# Minibinder mutants against an Ekhidna sensory transduction regulator

The target is a sensory transduction regulator from Ekhidna.

Target sequence: MNYRKFSQNFAKEIGGEFREYDDTQSVIIVPLKDGRFQTVTGHIVEHSGYKREVVHLKSKVCKLTYDIPYLDCLEASKEYPYTKFIVEDGFLKVEAINFLVNLKDKMVKEMILEIAQHADDWELKITGKDIH

Starting binder sequence: QKLTPEETAEFKRRAREAIEANAESFDKALEEGVKELVFAGLTNFQIGVIIYDVYLQLIKEGKITIEEFDEASDSASLRENIRKGRAEKAALS

The predicted pose of the binder on its target:
């Protein structure tokens, strides 16, 4: 698939916004219920082992603190068809990775919406803050 | 509720001005940029879009890096700054 063209069109479809950092990095600003939003970044890189392009879809949950309930996160990952929790660069994040050649439009729509909703849900659960 | 292109450009200018006036601290710059938009009466989504647009323009101009923005920003920080701005606006009644 052409991830850039897909993401531009999908952002419009859901009433969100698409922005590019550079040729390989972009963000979809996903509108959620009650005026909330969550960002989902997409980063296209060549996988060093498979020598094929992958897309990394990510959304930040919160900064890492002493109180992160890692076991609860691991248990929750069993319920997500596409996404997993990761730790990266001092953040707890949710991520989905796949080869660009394998991606179908419906699958990527579900991945982006799942990532956005679960990152937002778990931010609230972990930090206890909801300023709506 | 939808902003016109002219309104969007004005709010970007105002937010950027507040951000650049506080460039010595990313946390303070984000706080002041968000407060400007809260005081203007924008929704959370409108604030989020405008703040992202301002920072993406700063990245394109080479004034900050993608890594600096990505490291210091998240939806939780943005939501907290919106909460602070709304509380401050209410206190000035």
């Amino acid at each position: 698939m052409n991830y850039r063209k897909f993401s531009q069109n999908f952002a419009k479809e859901i009433g969100g916004e698409f922005r590019e950092y550079d040729d390989t990095q972009s963000v979809i600003i996903v509108p959620l219920k009650d005026g909330r939003f969550q960002t989902v970044t997409g980063h296209i890189v060549e996988h060093s082992g498979y020598k094929r392009e992958v897309v990394h879809l990510k959304s930040k949950v919160c900064k890492l603190t002493y109180d992160i309930p890692y076991l609860d996160c691991l248990e929750a990952s069993k319920e997500y068809p596409y996404t997993k929790f990761i730790v990266e660069d001092g953040f707890l994040k949710v991520e989905a990775i796949n080869f660009l050649v394998n991606l179908k439009d419906k699958m990527v729509k579900e991945m982006i919406l799942e990532i956005a909703q679960h990152a937002d849900d778990w931010e609230l659960k972990i930090t206890g803050k909801d300023i709506h | 509720q939808k902003l016109t292109p002219e309104e969007t450009a004005e709010f970007k200018r105002r937010a950027r001005e507040a951000i650049e006036a506080n460039a010595e601290s990313f946390d303070k710059a984000l706080e002041e940029g968000v407060k400007e938009l809260v005081f203007a009466g924008l929704t959370n989504f409108q604030i989020g879009v405008i703040i992202y647009d301002v920072y993406l323009q700063l990245i394109k101009e080479g004034k900050i890096t993608i890594e600096e923005f990505d490291e210091a920003s998240d939806s939780a920080s943005l939501r907290e700054n919106i909460r602070k701005g709304r509380a401050e606006k209410a206190a000035l009644s």

All structures and binding outcomes described here are computed, not measured.

## D to E at position 53

In the starting design, which is the first parent, D53 on helix 3 lies against target R19 and forms a salt bridge with it. The mutant is predicted to bind worse, and D53 stays. No reliable bound structure emerges, so the new contacts are unknown. Since glutamate keeps the charge and adds a methylene, the likely issue is side-chain length.

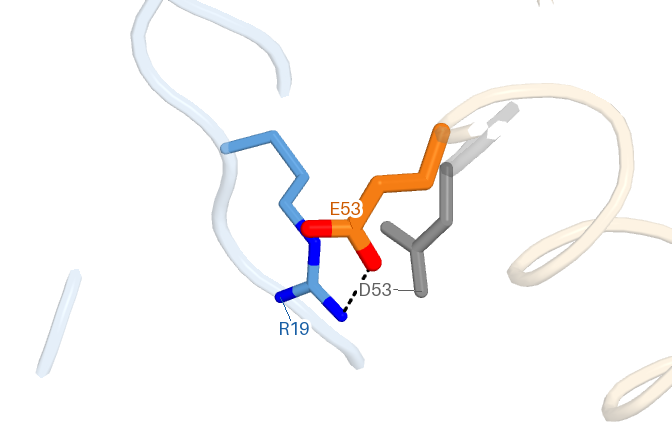
D to E at position 53 beside target R19, with the old side chain in gray, the new one in orange and the target residue in blue. These views use one predicted model apiece and draw its polar contacts as dashes; some don't hold up in repeat predictions, and the text doesn't count them.

## E to F at position 71

Binder E71, on helix 4, only grazes target K60 and F91. Predicted binding is about the same with this mutation, so the parent stands. The new ring rests on target K63, while hydrogen bonds elsewhere shift: binder Y52 trades target T39 for Y21, and binder R79 loses its bond to the target F37 backbone. The gains and losses may simply cancel.

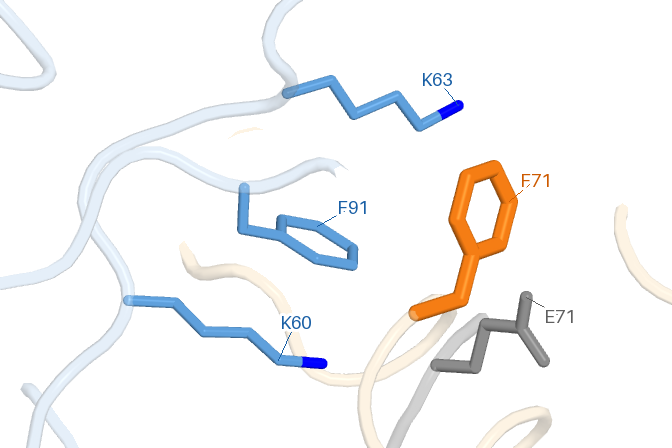
E to F at position 71, with target K60, K63 and F91.

## D to Y at position 74

D74 sits in the binder loop between helices 4 and 5, against target K60. This mutant is predicted to bind about as well as the parent and is set aside. Tyrosine keeps that contact and also reaches target F91. There appears to be room for a ring here, but little reward for adding one.

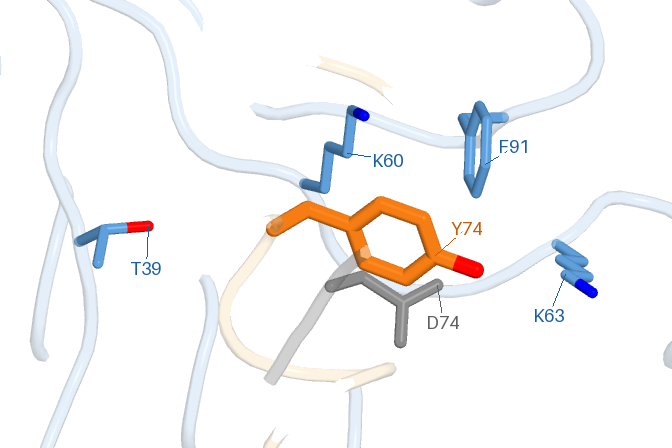
D to Y at position 74, with target T39, K60, K63 and F91.

## L to I at position 78

On binder helix 5, L78 leans on target F37. The mutant is predicted to bind better and becomes the parent. I78 touches the same residue, so the contacts do not explain the gain. Branching closer to the backbone may give a snugger fit against the aromatic ring.

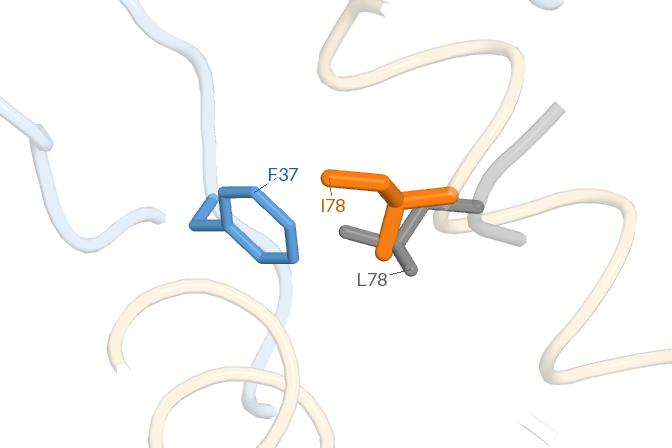
L to I at position 78, beside target F37.

## F to I at position 69 and D to Y at position 74

Binder F69, on helix 4, contacts target Y21, and binder D74 contacts target K60. Together the mutations leave predicted binding essentially unchanged, and neither is kept. I69 still meets target Y21. Y74 spreads over target K60, C62, K63 and F91 and hydrogen-bonds to the K63 backbone. As in the single mutant, wider contact from this loop seems to add little, although the two mutations could offset each other.

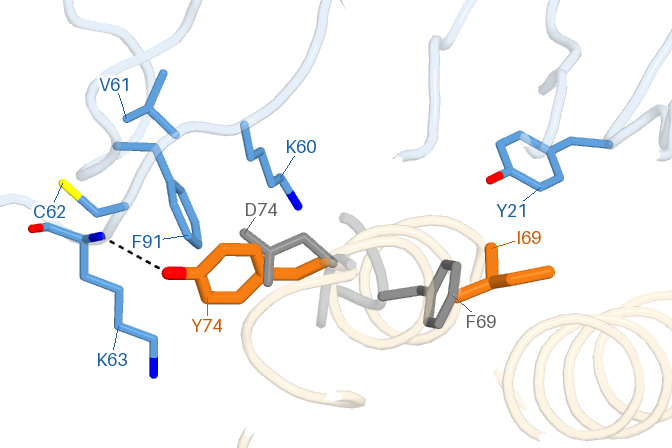
F to I at position 69 and D to Y at position 74, with target Y21, K60, C62, K63 and F91.

## F to Q at position 45 and E to D at position 71

F45, on binder helix 3, covers target G16, E17, I29 and P31, whereas binder E71 is at the fringe of target K60 and F91. The double mutant is predicted to bind worse and is dropped. Q45 replaces the packing with a hydrogen bond to the target G15 backbone, and D71 remains peripheral. Lost nonpolar contact at position 45 is a plausible cause, but this pair does not separate the two effects.

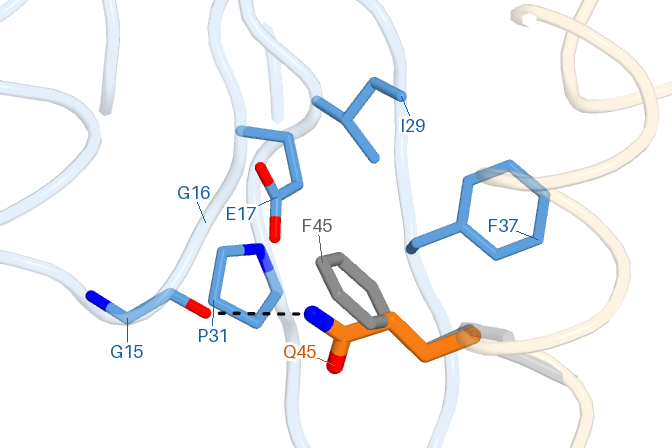
F to Q at position 45, with target G15, G16, E17, I29, P31 and F37.

## I to H at position 59 and S to T at position 73

Binder I59, on helix 3, rests against target Y21, and binder S73, on helix 4, just brushes target K60. With both mutations the design is predicted to bind better, so they join I78 in the parent.

H59 and T73 make much the same contacts as the residues they replace. Elsewhere, binder E71 gains a salt bridge to target K63, and binder F45 and Y52 reach target F37 and R19 respectively, while some other contacts lapse. A small shift in how the binder sits could account for the result, and neither mutation can be credited alone.

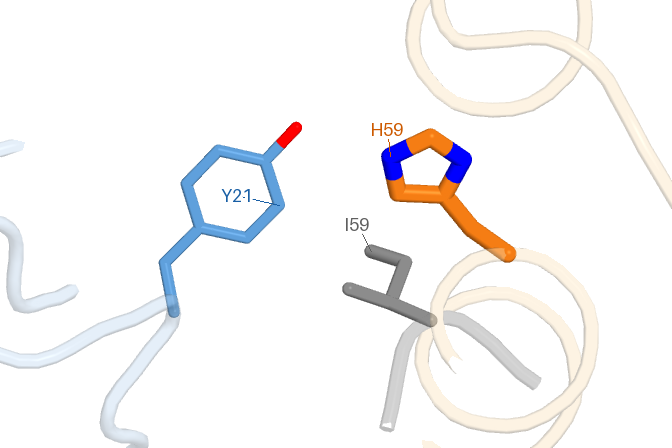
I to H at position 59, beside target Y21.

## G to L at position 48

G48, on binder helix 3, makes only glancing contact with target F37. This mutant is predicted to bind far worse, and glycine is retained. Leucine does reach target I29 and F37, but binder F45, V49 and Y52 lose their packing against target F37, I29 and T39 respectively. The added bulk probably props the helix away from the target's strands, where glycine allows a close approach.

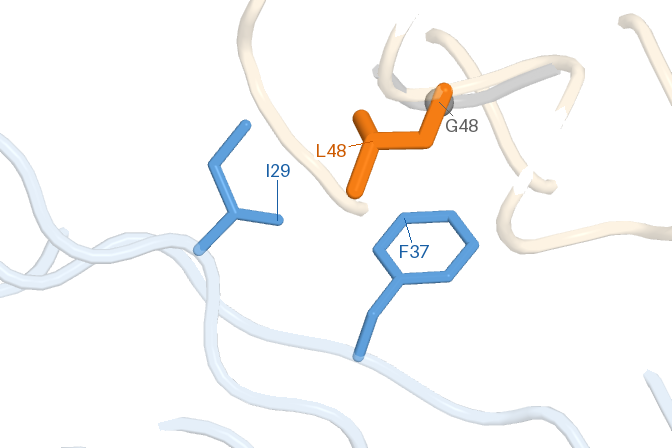
G to L at position 48, with target I29 and F37.

## N to H at position 44

In the parent, N44 on helix 3 lightly touches target G35 and F37. The histidine version is predicted to bind worse and is not carried forward. H44 only skims target G35, R36 and F37, and a backbone hydrogen bond appears between binder F45 and target G35. These contacts offer no clear reason for the loss.

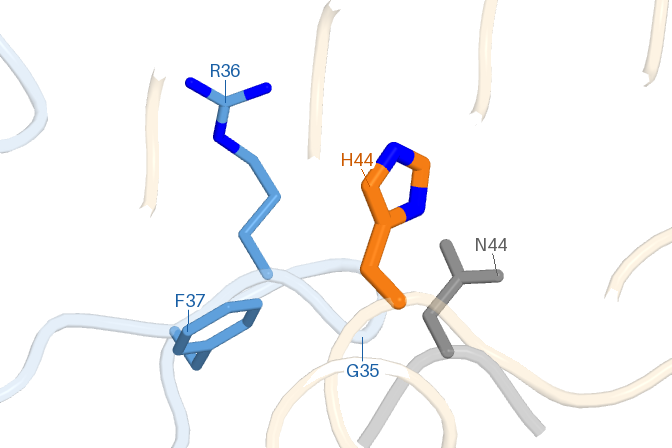
N to H at position 44, with target G35, R36 and F37.

## D to H at position 70 and A to V at position 76

Binder D70, on helix 4, meets target K60 through packing and a backbone hydrogen bond, while binder A76, on helix 5, sits against target E123. The pair yields a mutant predicted to bind far worse, leaving the parent in place.

H70 hardly reaches target K60, V76 lies on target K60 and V61 instead of E123, and binder D74 loses target F91. Removing an acid beside a lysine may be costly, and valine may crowd a space suited to alanine. Either or both could be responsible.

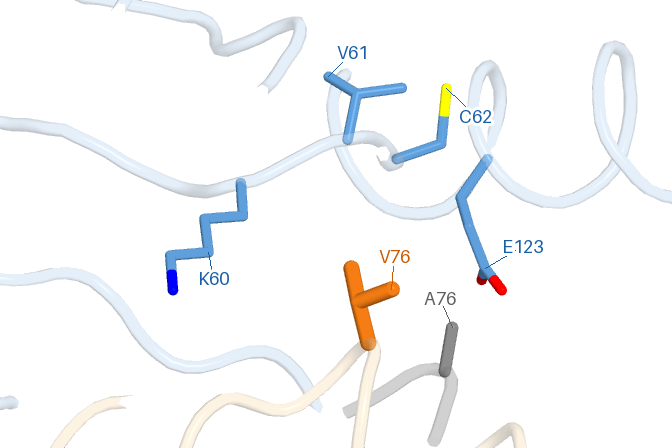
A to V at position 76, with target K60, V61, C62 and E123.

## F to K at position 45

The parent's F45 now spans target G16, E17, I29, P31 and F37. With lysine there, the design is predicted to bind far worse and is discarded. Its placement on the target is too uncertain to assign contacts. A charged side chain is likely a poor match for this largely nonpolar patch, which agrees with the result for the mutant containing Q45.

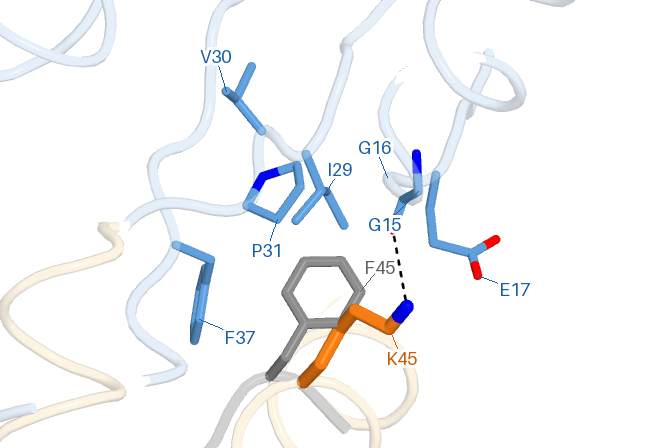
F to K at position 45, with target G16, E17, I29, P31 and F37.

## S to P at position 75

S75 begins binder helix 5, where it touches target F37 and Q38 and hydrogen-bonds to Q38 and the F37 backbone. The mutant is predicted to bind far better and takes over as parent. P75 packs against the same residues without those hydrogen bonds, and binder D70 also loses its backbone hydrogen bond to target K60. A compact nonpolar side chain may suit this surface better than a hydroxyl, which must shed water to be buried. Proline is also easily accommodated at the start of a helix.

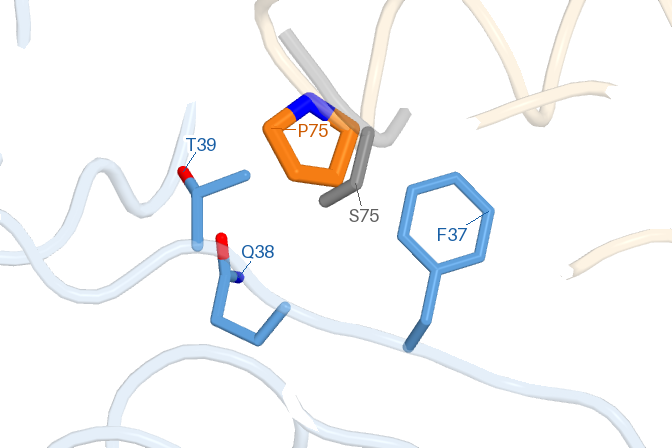
S to P at position 75, with target F37, Q38 and T39.

## R to A at position 83

Farther along binder helix 5, R83 lies against target I131. The mutation makes no appreciable difference to predicted binding, and R83 stays. Alanine has no lasting contact with the target, which suggests that the arginine's contact is dispensable.

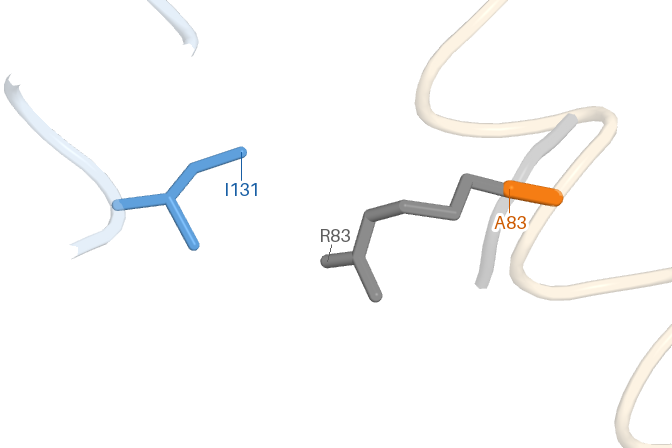
R to A at position 83, beside target I131.

## P to V at position 75

Binder P75 rests on target F37 and Q38. Valine gives a design predicted to bind about equally well, so the parent keeps proline. V75 covers the same residues, although binder I78 loses contact with target F37. This suggests that proline's advantage over serine comes more from compact nonpolar packing than from its constrained backbone.

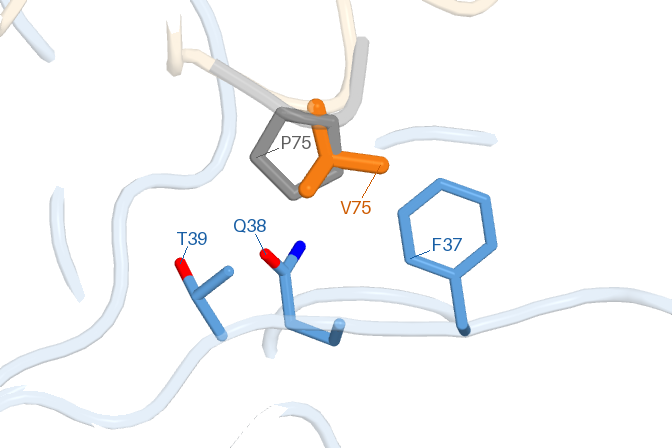
P to V at position 75, with target F37, Q38 and T39.

## Y to F at position 52 and P to V at position 75

Y52, on binder helix 3, lies across target R19, V27 and I29 and hydrogen-bonds to the E20 backbone. Binder P75 contacts target F37 and Q38. Predicted binding stays level with the parent's, and neither mutation is adopted. F52 keeps the ring's contacts and adds target T39, V75 packs as before, and binder D70 loses its salt bridge to target K60. Because V75 alone is neutral, the ring at position 52 probably matters more than its hydroxyl.

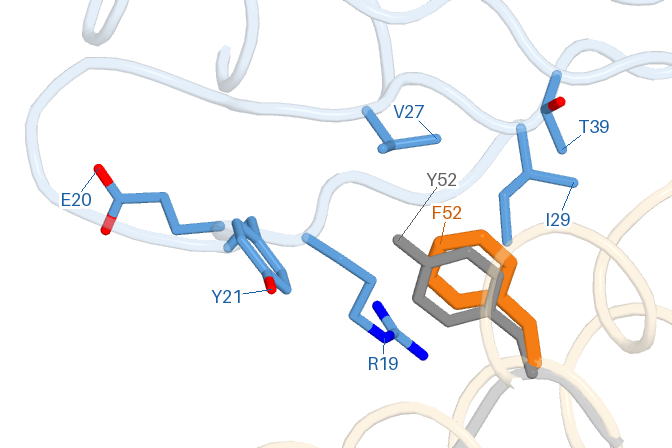
Y to F at position 52, with target R19, E20, V27, I29 and T39.

## D to A at position 74

In the parent's loop, D74 touches target K60 and F91. The mutant is predicted to bind much as the parent does and is not kept. A74 retains only the contact with F91. With aspartate, tyrosine and alanine faring alike, this position appears tolerant of changes in size and charge.

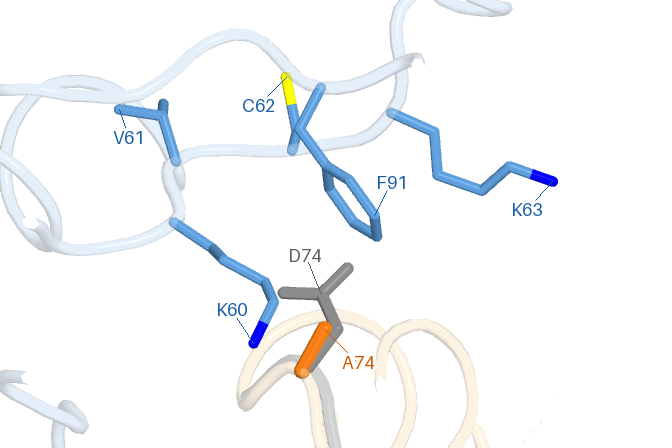
D to A at position 74, with target K60, V61, C62, K63 and F91.

## D to W at position 53

Binder D53 still packs against target R19 and pairs with its charge. Here the mutant is predicted to bind far worse, so aspartate remains. Tryptophan touches R19 but cannot form the salt bridge, and binder K12 now lies near that arginine's like charge. Lost attraction and added repulsion are likely causes. Taken with the glutamate result, this points to a need for both a negative charge and a short reach.

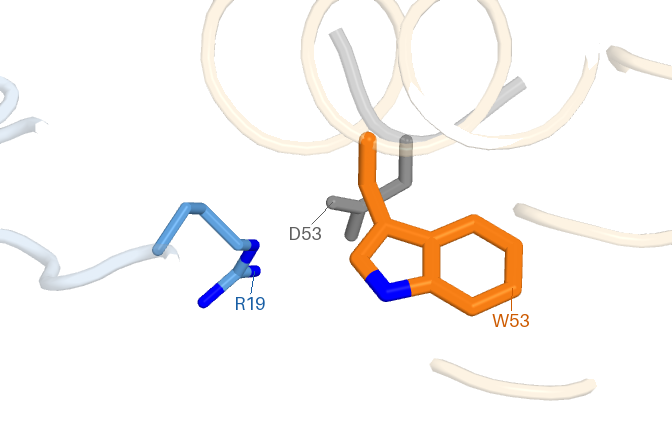
D to W at position 53, beside target R19.

## The design with H59, T73, P75 and I78

The best design overall carries I to H at position 59, S to T at position 73, S to P at position 75 and L to I at position 78. It is predicted to bind far better than the starting design, and its interface is modelled with confidence.

Final sequence: QKLTPEETAEFKRRAREAIEANAESFDKALEEGVKELVFAGLTNFQIGVIIYDVYLQLHKEGKITIEEFDEATDPASIRENIRKGRAEKAALS

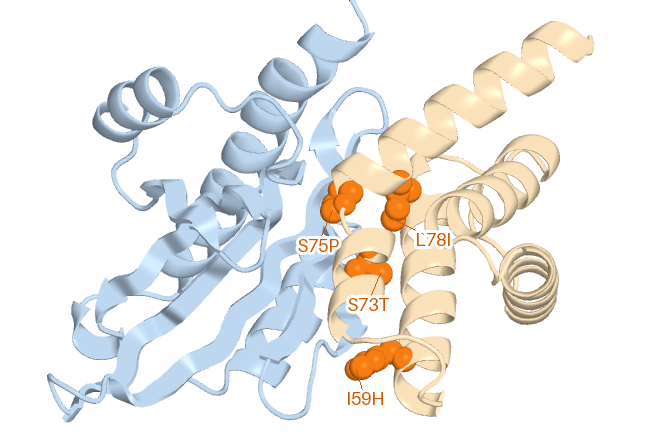
The whole final complex, with the target in pale blue, the binder in pale orange and the side chains that differ from the start as orange spheres.

## What the predictions favor

Along binder helix 3, the predictions favor a close fit to the target's strands. That means a large nonpolar ring at position 45 over target I29, P31 and F37, glycine at 48, and aspartate at 53 opposite target R19. Either Y or F serves at binder position 52, over target V27 and I29.

On helix 5, they favor a compact nonpolar residue, P or V, at 75 against target F37 and Q38, and isoleucine over leucine at 78. Binder R79 forms salt bridges with target D120 and E123 in both the starting and final models, though no mutant tests it. H59 and T73 are supported only as a pair. Binder D70 near target K60 and A76 near target E123 are safest left alone, since replacing them together sharply weakens predicted binding.

The changes to avoid are a charged residue at binder position 45 (and probably a neutral polar one), bulk at 48, histidine at 44, and a longer acid or a large aromatic at 53. The substitutions tried at 69, 74 and 83, like phenylalanine at 71, offer no predicted gain even where they add contacts.